Nanobody designs against the RecR Toprim domain

The starting design is a 120-residue nanobody (VHH) that sits across a helix and a neighbouring strand in the Toprim domain of recombination protein RecR from Orientia tsutsugamushi.

Target sequence: STIAVVESVADLWALERSKVFKGWYHVLGKTLSAVSGNDAVNSLKLPKLLNRIREYKVQEIILATNSTIDGQMTAFFVIDYLKDENLKISKLASGIP

Starting nanobody: EVQLVESGGRLVRTGGSLRLSCAASGLTSRINFISWFRQAPGKEREVVADIVWQVGLTWHADFVKGRFTISRDNAKNTVYLQMNSLKPEDTAVYYCARLRSFFDKSIAHWGQGTQVTVSS

Modelled complex:
Amino acid sequence: STIAVVESVADLWALERSKVFKGWYHVLGKTLSAVSGNDAVNSLKLPKLLNRIREYKVQEIILATNSTIDGQMTAFFVIDYLKDENLKISKLASGIP
Amino acid sequence: EVQLVESGGRLVRTGGSLRLSCAASGLTSRINFISWFRQAPGKEREVVADIVWQVGLTWHADFVKGRFTISRDNAKNTVYLQMNSLKPEDTAVYYCARLRSFFDKSIAHWGQGTQVTVSS
Repeated sequence: STIAVVESVADLWALERSKVFKGWYHVLGKTLSAVSGNDAVNSLKLPKLLNRIREYKVQEIILATNSTIDGQMTAFFVIDYLKDENLKISKLASGIP
Repeated sequence: EVQLVESGGRLVRTGGSLRLSCAASGLTSRINFISWFRQAPGKEREVVADIVWQVGLTWHADFVKGRFTISRDNAKNTVYLQMNSLKPEDTAVYYCARLRSFFDKSIAHWGQGTQVTVSS
């Protein structure tokens, strides 16, 4: 089982239309730069993501944030949050529709 | 124990290229953030580029974007910094580091550094 982490619902639909990915999604809803204060963990819904990983014994997370600086930083934040979990973390190859 | 050993620093002319290596051993964590830092004379250490070892996700500071590239070789357990179009302001001691945390930039381990000198 695999979860793709995307920034927005629009990104989810882009991946669905491309048929590159078969699996579940976690939609962040915003990027790290759009998070005010020190509540990035809750604003990006990471506890919900972690609960789903543990409950469904998810084996892989694919980072599919945009190739912008903001998307890369957000991906780094997600990786740092999950770094101690027993799961594989990969990134989606850029430029695949 | 984690050990990071840099190599490849030397004197090069402006416009030249150089590849730095960071040989990493003892990495037991599932996820490792590896960074290149540099420290020019009289200046604070500054981050140049980052890589998440197991994922291959990279980031480069704006002042080196387009000129420097961080990468890794899985077979050699080595992180590289390819430096192109070198300028005198790139003169610094370059350090490889393993981060304890990405966002507060706390460092778990430093290498000893390798000197890069760019002459006109």

The structures and binding effects described here may be plausible, but all are computed predictions, not measurements. Residues are numbered sequentially along each chain, without an antibody numbering scheme.

Target F76 lies at the centre of the site, surrounded by binder F33 from CDR1, V52, L57 and W59 from CDR2, and F102 and F103 from CDR3. Binder V55 lies along the target strand at I89, S90 and K91, while binder R30, I31 and R100 reach the target loop running from K83 to L87. Each round makes one or two swaps in the reference, the best design so far.

1. R30K replaces a CDR1 arginine that hydrogen-bonds to target N86 and to the backbone of target E85 and L87. Predicted binding is about the same, so the reference stays. Lysine keeps only the bond to N86, which suggests that the two backbone bonds add little.

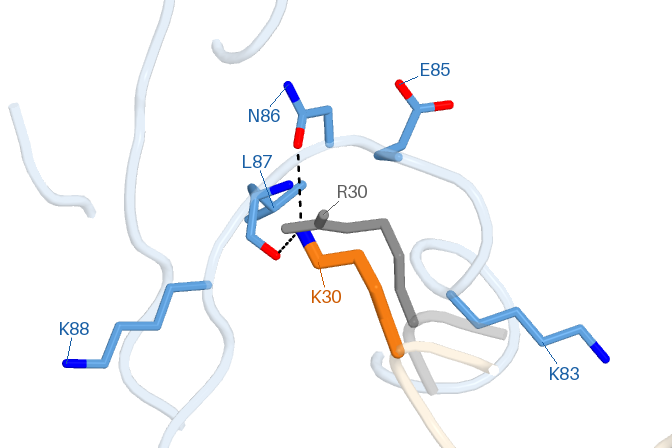
R30K beside target K83, E85, N86, L87 and K88, with the old side chain gray, the new one orange and target residues blue. Dashes in these pictures mark polar contacts in a single prediction; the text counts only contacts that most of the models share.

2. R30N changes the same arginine, and S101N replaces a CDR3 serine that grazes target D80 and K83. The pair leaves predicted binding essentially unchanged and is not kept. Binder N30 only brushes target K83 and D84, but binder N101 hydrogen-bonds to K83 and binder I31 gains target I79. The gains may offset the losses, or neither may matter much.

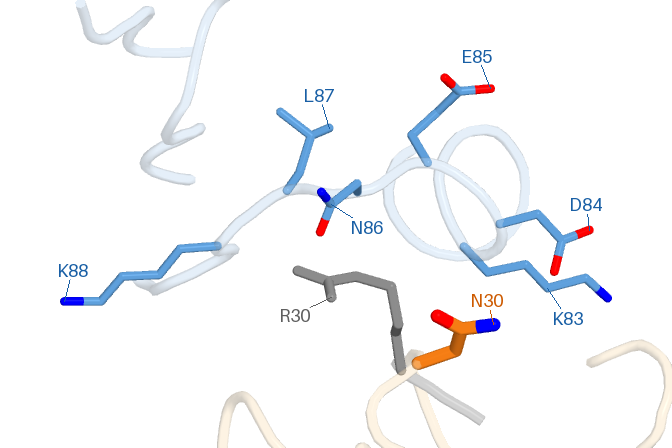
R30N beside the target stretch from K83 to K88.

3. D50N and V55Y both fall in CDR2, where D50 just reaches target F76 and V55 rests on target I79, I89, S90 and K91. The variant is predicted to bind more weakly and is dropped. It has no reliable pose. Tyrosine may be too bulky against the strand, but the two effects cannot be separated.

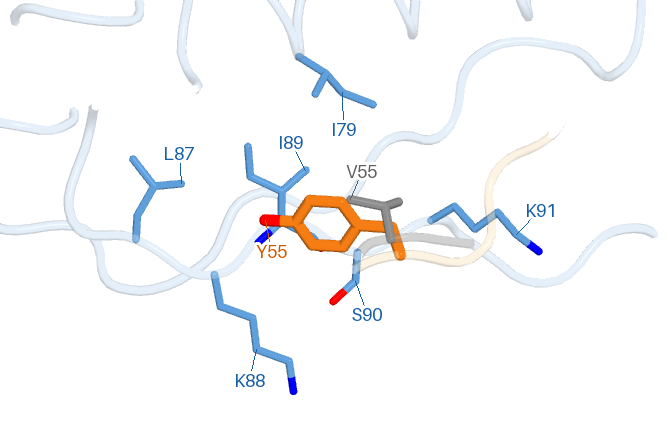
V55Y laid onto the earlier design's pose, with target I79 and L87 through K91.

4. F102T puts threonine in place of a CDR3 ring that lies against target M73 and F76. Weaker binding is predicted, and F102 stays. The new contacts are uncertain, but a short, partly polar side chain probably covers this hydrophobic patch less well.

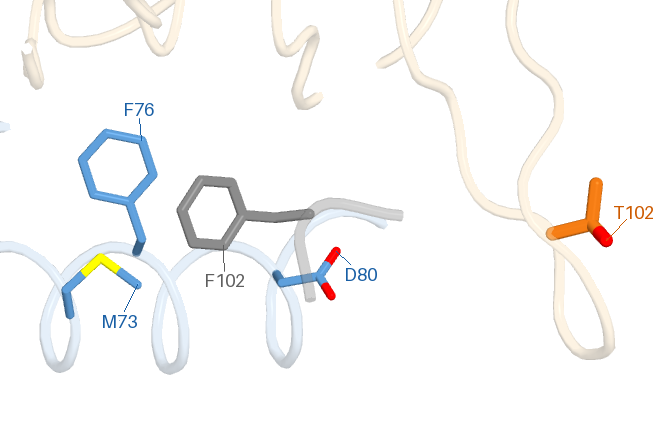
F102T laid onto the earlier design's pose, near target M73, F76 and D80.

5. F33V and F103I exchange two rings for branched aliphatic side chains. F33 touches target F76, I79 and D80, and F103 touches target L32, F76, F77 and D80. This design is predicted to bind more weakly and is set aside. Its placement is unresolved. Hydrophobicity alone seems insufficient at one or both positions, perhaps because a ring reaches farther.

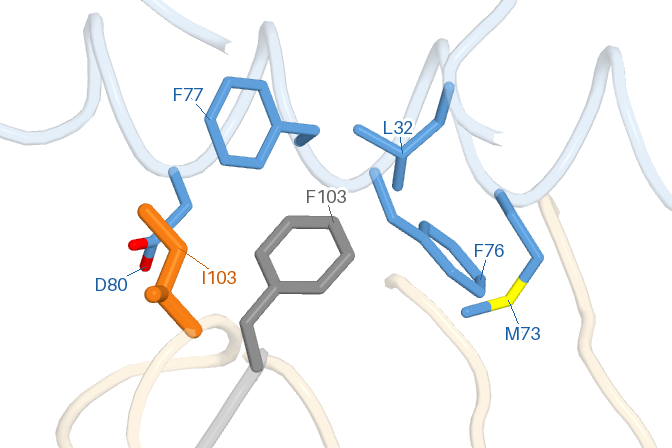
F103I among target L32, M73, F76, F77 and D80.

6. R30Y puts an aromatic ring where arginine bonds to target E85, N86 and L87. The prediction is weaker binding, so arginine remains. No dependable pose emerges. Since lysine is tolerated here, as is asparagine alongside S101N, the ring's rigid bulk is a likelier cause than the lost charge.

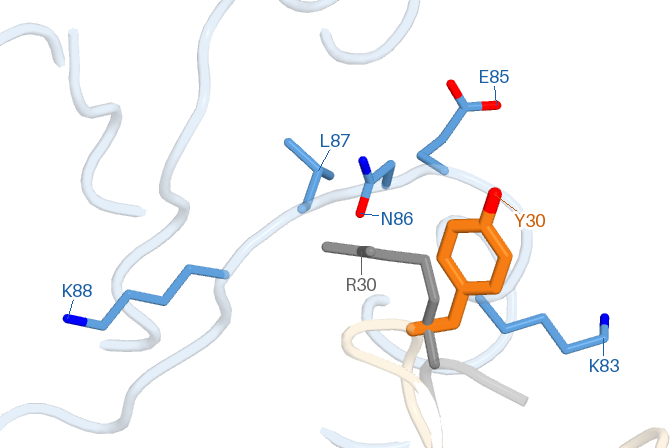
R30Y next to target K83 and E85 through K88.

7. G56W adds a large side chain to a CDR2 glycine that skims target K91. The variant is predicted to bind more weakly and is discarded. Its contacts cannot be assigned. Tryptophan may crowd the strand, or the loop may need a backbone shape that glycine adopts more easily.

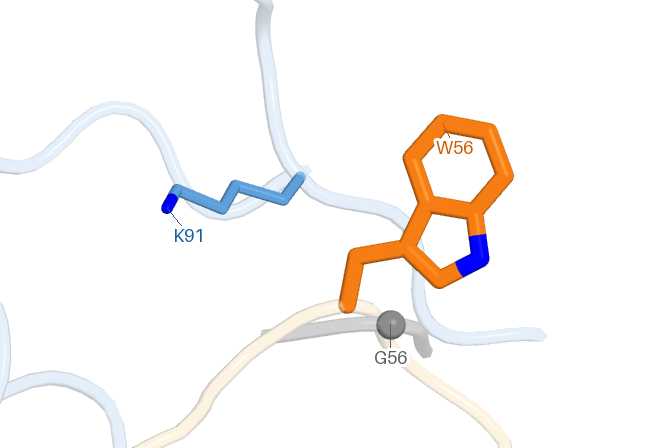
G56W beside target K91.

8. D50M replaces the aspartate at the fringe of target F76, and R100W replaces an arginine with a backbone hydrogen bond to target K83. Predicted binding holds level, and the reference stands. M50 finds no steady contact, while W100 keeps the backbone bond, which apparently does not require arginine. Elsewhere, binder I31 gains target I79, binder S101 bonds to target D80, and binder R30 stops packing against target N86.

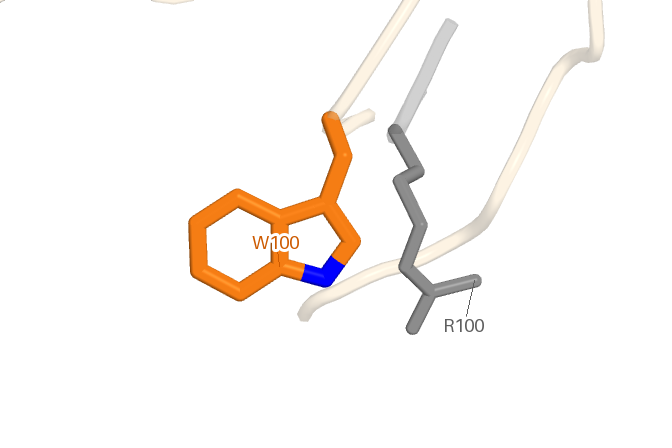
R100W, with no target residue close enough to be drawn.

9. S101M lengthens the serine lying loosely beside target D80 and K83. Binding is predicted to weaken, and the swap is not kept. There is no trustworthy pose, though a long nonpolar side chain plausibly suits these charged neighbours less well than serine or asparagine does.

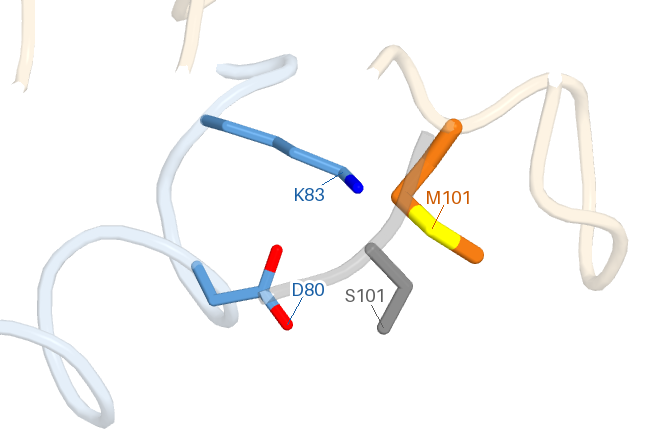
S101M laid onto the earlier design's pose, near target D80 and K83.

10. L57I moves the branch point of a CDR2 side chain that rests on target A75, F76 and K91. The design is predicted to bind more weakly, so leucine stays. The pose is uncertain. Because the two residues match in size and are both hydrophobic, shape or backbone preference is the likely cause.

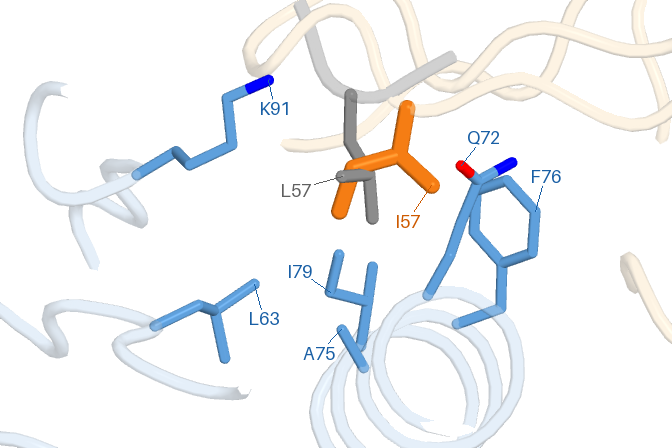
L57I among target L63, Q72, A75, F76, I79 and K91.

11. D50S shortens the aspartate that grazes target F76, and F103K replaces the ring on target L32, F76, F77 and D80. The pair is predicted to bind far more tightly and becomes the reference. S50 now packs against target F76, while K103 keeps target F77 and makes a backbone hydrogen bond to target D80. Binder G56 gains a backbone bond to target K91, and binder W59 extends onto target I69 and Q72. A small, neutral residue at 50 may let CDR2 settle closer, although this round alone cannot divide the credit.

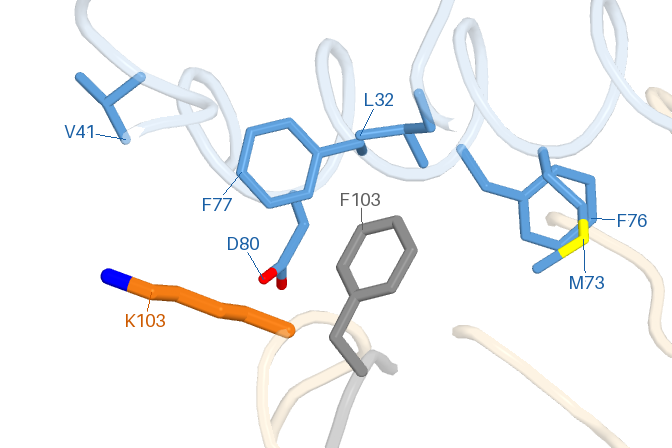
F103K among target L32, V41, M73, F76, F77 and D80.

12. L57F enlarges the leucine now on target A75 and F76. F102E replaces a residue that covers target M73, F76, F77 and D80 and has a backbone bond to D80. Predicted binding is far weaker, and neither swap is kept. With no reliable pose, the cause can only be inferred: glutamate brings negative charge to a hydrophobic patch beside an aspartate, and the ring at 57 may not fit.

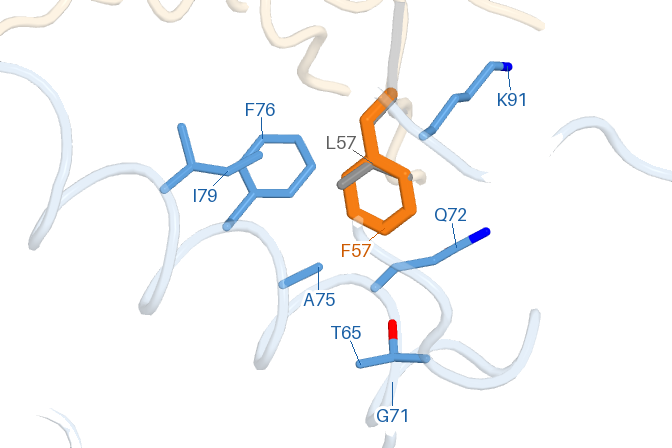
L57F laid onto the earlier design's pose, with target residues including Q72, A75, F76, I79 and K91.

13. V52F enlarges a valine seated on target F76 and I79, while S101R replaces the serine near target D80 and K83. The variant is predicted to bind much more weakly and is dropped. It cannot be placed with confidence. Crowding is plausible at either position, given the central seat of V52 and the earlier result for S101M.

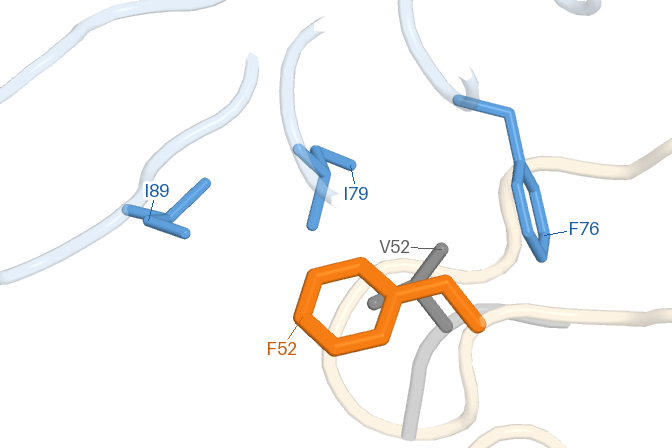
V52F beside target F76, I79 and I89.

14. V52Y and S101Y put tyrosines at the same two sites, one against target F76 and I79, the other near target D80 and K83. Much weaker binding is predicted, leaving the reference unchanged. The pose is again unresolved. The two rounds together suggest limited room at one or both positions.

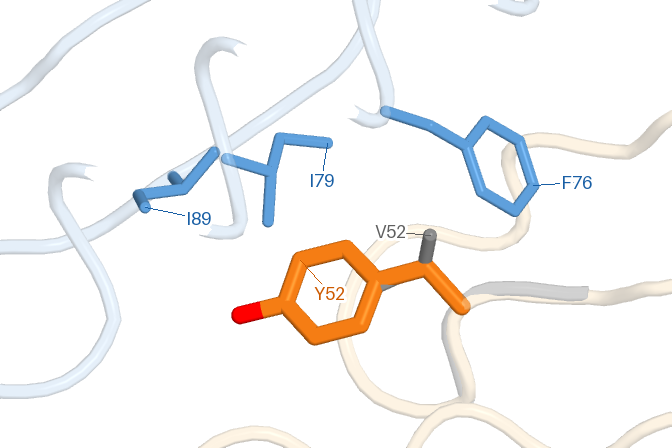
V52Y laid onto the earlier design's pose, with target F76, I79 and I89.

15. I31Q makes a contact with target I79 and K83 polar, and S50M lengthens the serine on target F76. This pair is predicted to bind far more weakly and is rejected. Q31 keeps both partners and adds target I89, and M50 still touches F76, but binder W59 loses target I69 and Q72. Methionine may undo the closer seating of CDR2, though glutamine among hydrophobic residues could also carry a cost.

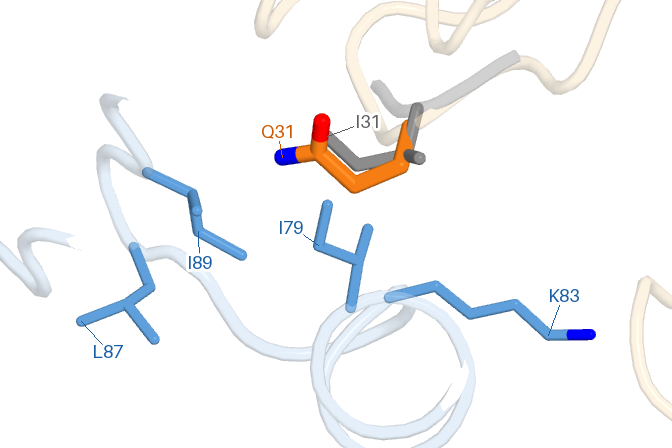
I31Q among target I79, K83, L87 and I89.

16. V52G removes the side chain on target F76 and I79, and R100H changes the residue with a backbone bond to target K83. Predicted binding weakens sharply, so both are discarded. No clear pose is available. Position 100 accepted tryptophan in round 8, which makes a gap at 52 the likelier, though unproven, cause.

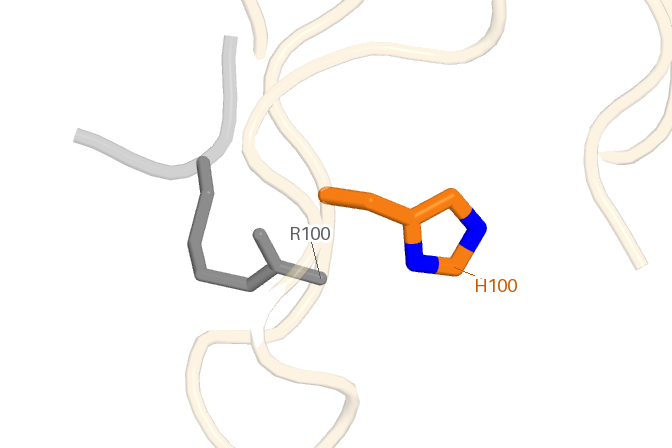
R100H laid onto the earlier design's pose, with no target residue near enough to draw.

17. F33E puts a carboxylate in place of the ring against target F76, I79 and D80. The design is predicted to bind far more weakly, and F33 stays. Its contacts are unknown, but glutamate probably both loses hydrophobic packing and repels D80.

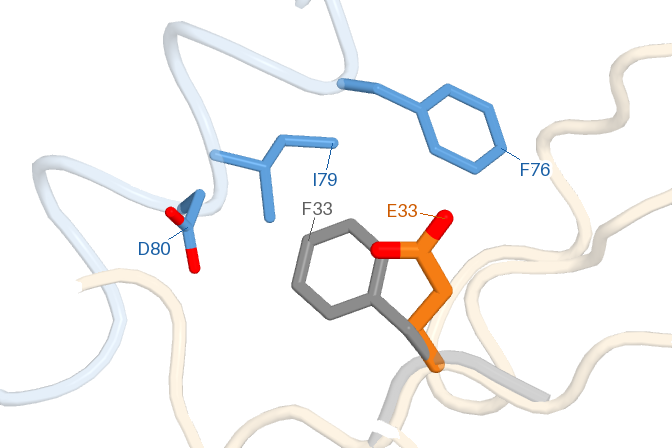
F33E laid onto the earlier design's pose, near target F76, I79 and D80.

18. R30K replaces an arginine that now only brushes the target loop, and L57I alters the leucine on target A75 and F76. The combination is predicted to bind more weakly and is not kept. K30 bonds to the backbone of target E85, I57 adds target L63 and K91, and binder T58 gains a backbone bond to target Q72. These added contacts do not explain the result, although rounds 1 and 10 point toward L57I.

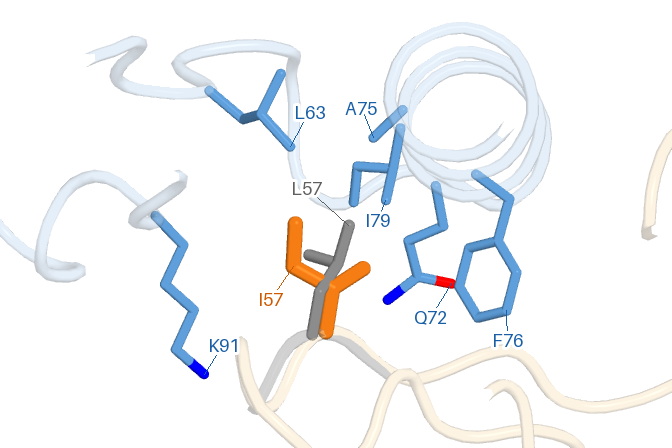
L57I with target L63, Q72, A75, F76, I79 and K91.

19. K103F returns phenylalanine to a position where lysine touches target F77 and makes a backbone bond to target D80. The variant is predicted to bind more tightly and becomes the reference. The ring spans target L32, M73, F76, F77 and D80, and binder framework residue K65 gains target I69. This broader hydrophobic cover apparently outweighs the losses: binder R100 gives up its bond to target K83, and binder F102 no longer packs against target F77 and D80.

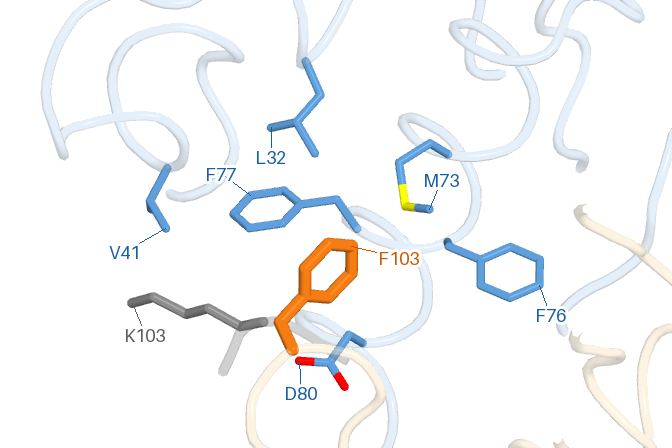
K103F among target L32, V41, M73, F76, F77 and D80.

The best design overall comes from round 19: EVQLVESGGRLVRTGGSLRLSCAASGLTSRINFISWFRQAPGKEREVVASIVWQVGLTWHADFVKGRFTISRDNAKNTVYLQMNSLKPEDTAVYYCARLRSFFDKSIAHWGQGTQVTVSS

It differs from the start only by D50S, yet is predicted to bind far more tightly, with moderate confidence in the modelled interface. That isolates serine 50 as the source of the gain. The lysine that accompanied it in round 11 is a handicap masked by the improvement.

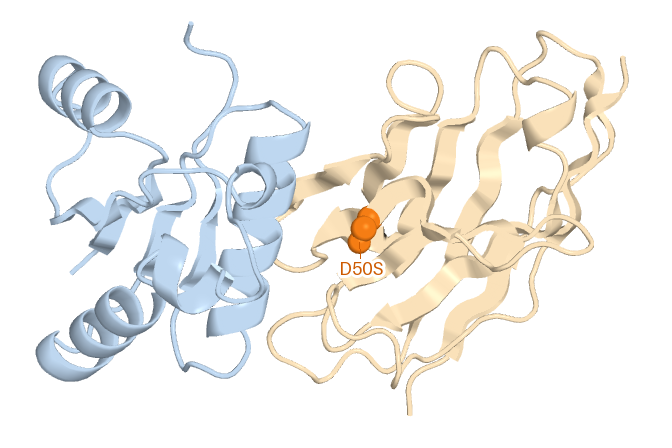
The final complex, with the target pale blue, the binder pale orange and the side chain changed by D50S as orange spheres.

The predictions favor a binder that encloses target F76 and its helical neighbours M73, F77 and I79 in closely fitted hydrophobic side chains. Aromatic rings at binder positions 33, 59, 102 and 103 carry this interface, together with valine at 52 and leucine at 57. At 50 they favor small, neutral serine. Removing the charge may not be enough, since asparagine and methionine bring no gain, although each appears only alongside another swap. Binder V55 and G56 suit the target strand, while positions 30 and 100 allow some variety and 101 appears best kept small and polar.

The predictions argue against an acid at binder position 33 and probably 102, smaller replacements for the central rings, isoleucine at 57, tyrosine at 30 and bulk at 56 or 101. Paired swaps also caution against resizing 52 or enlarging 55. Fit around target F76 appears to matter more than extra hydrogen bonds at the rim.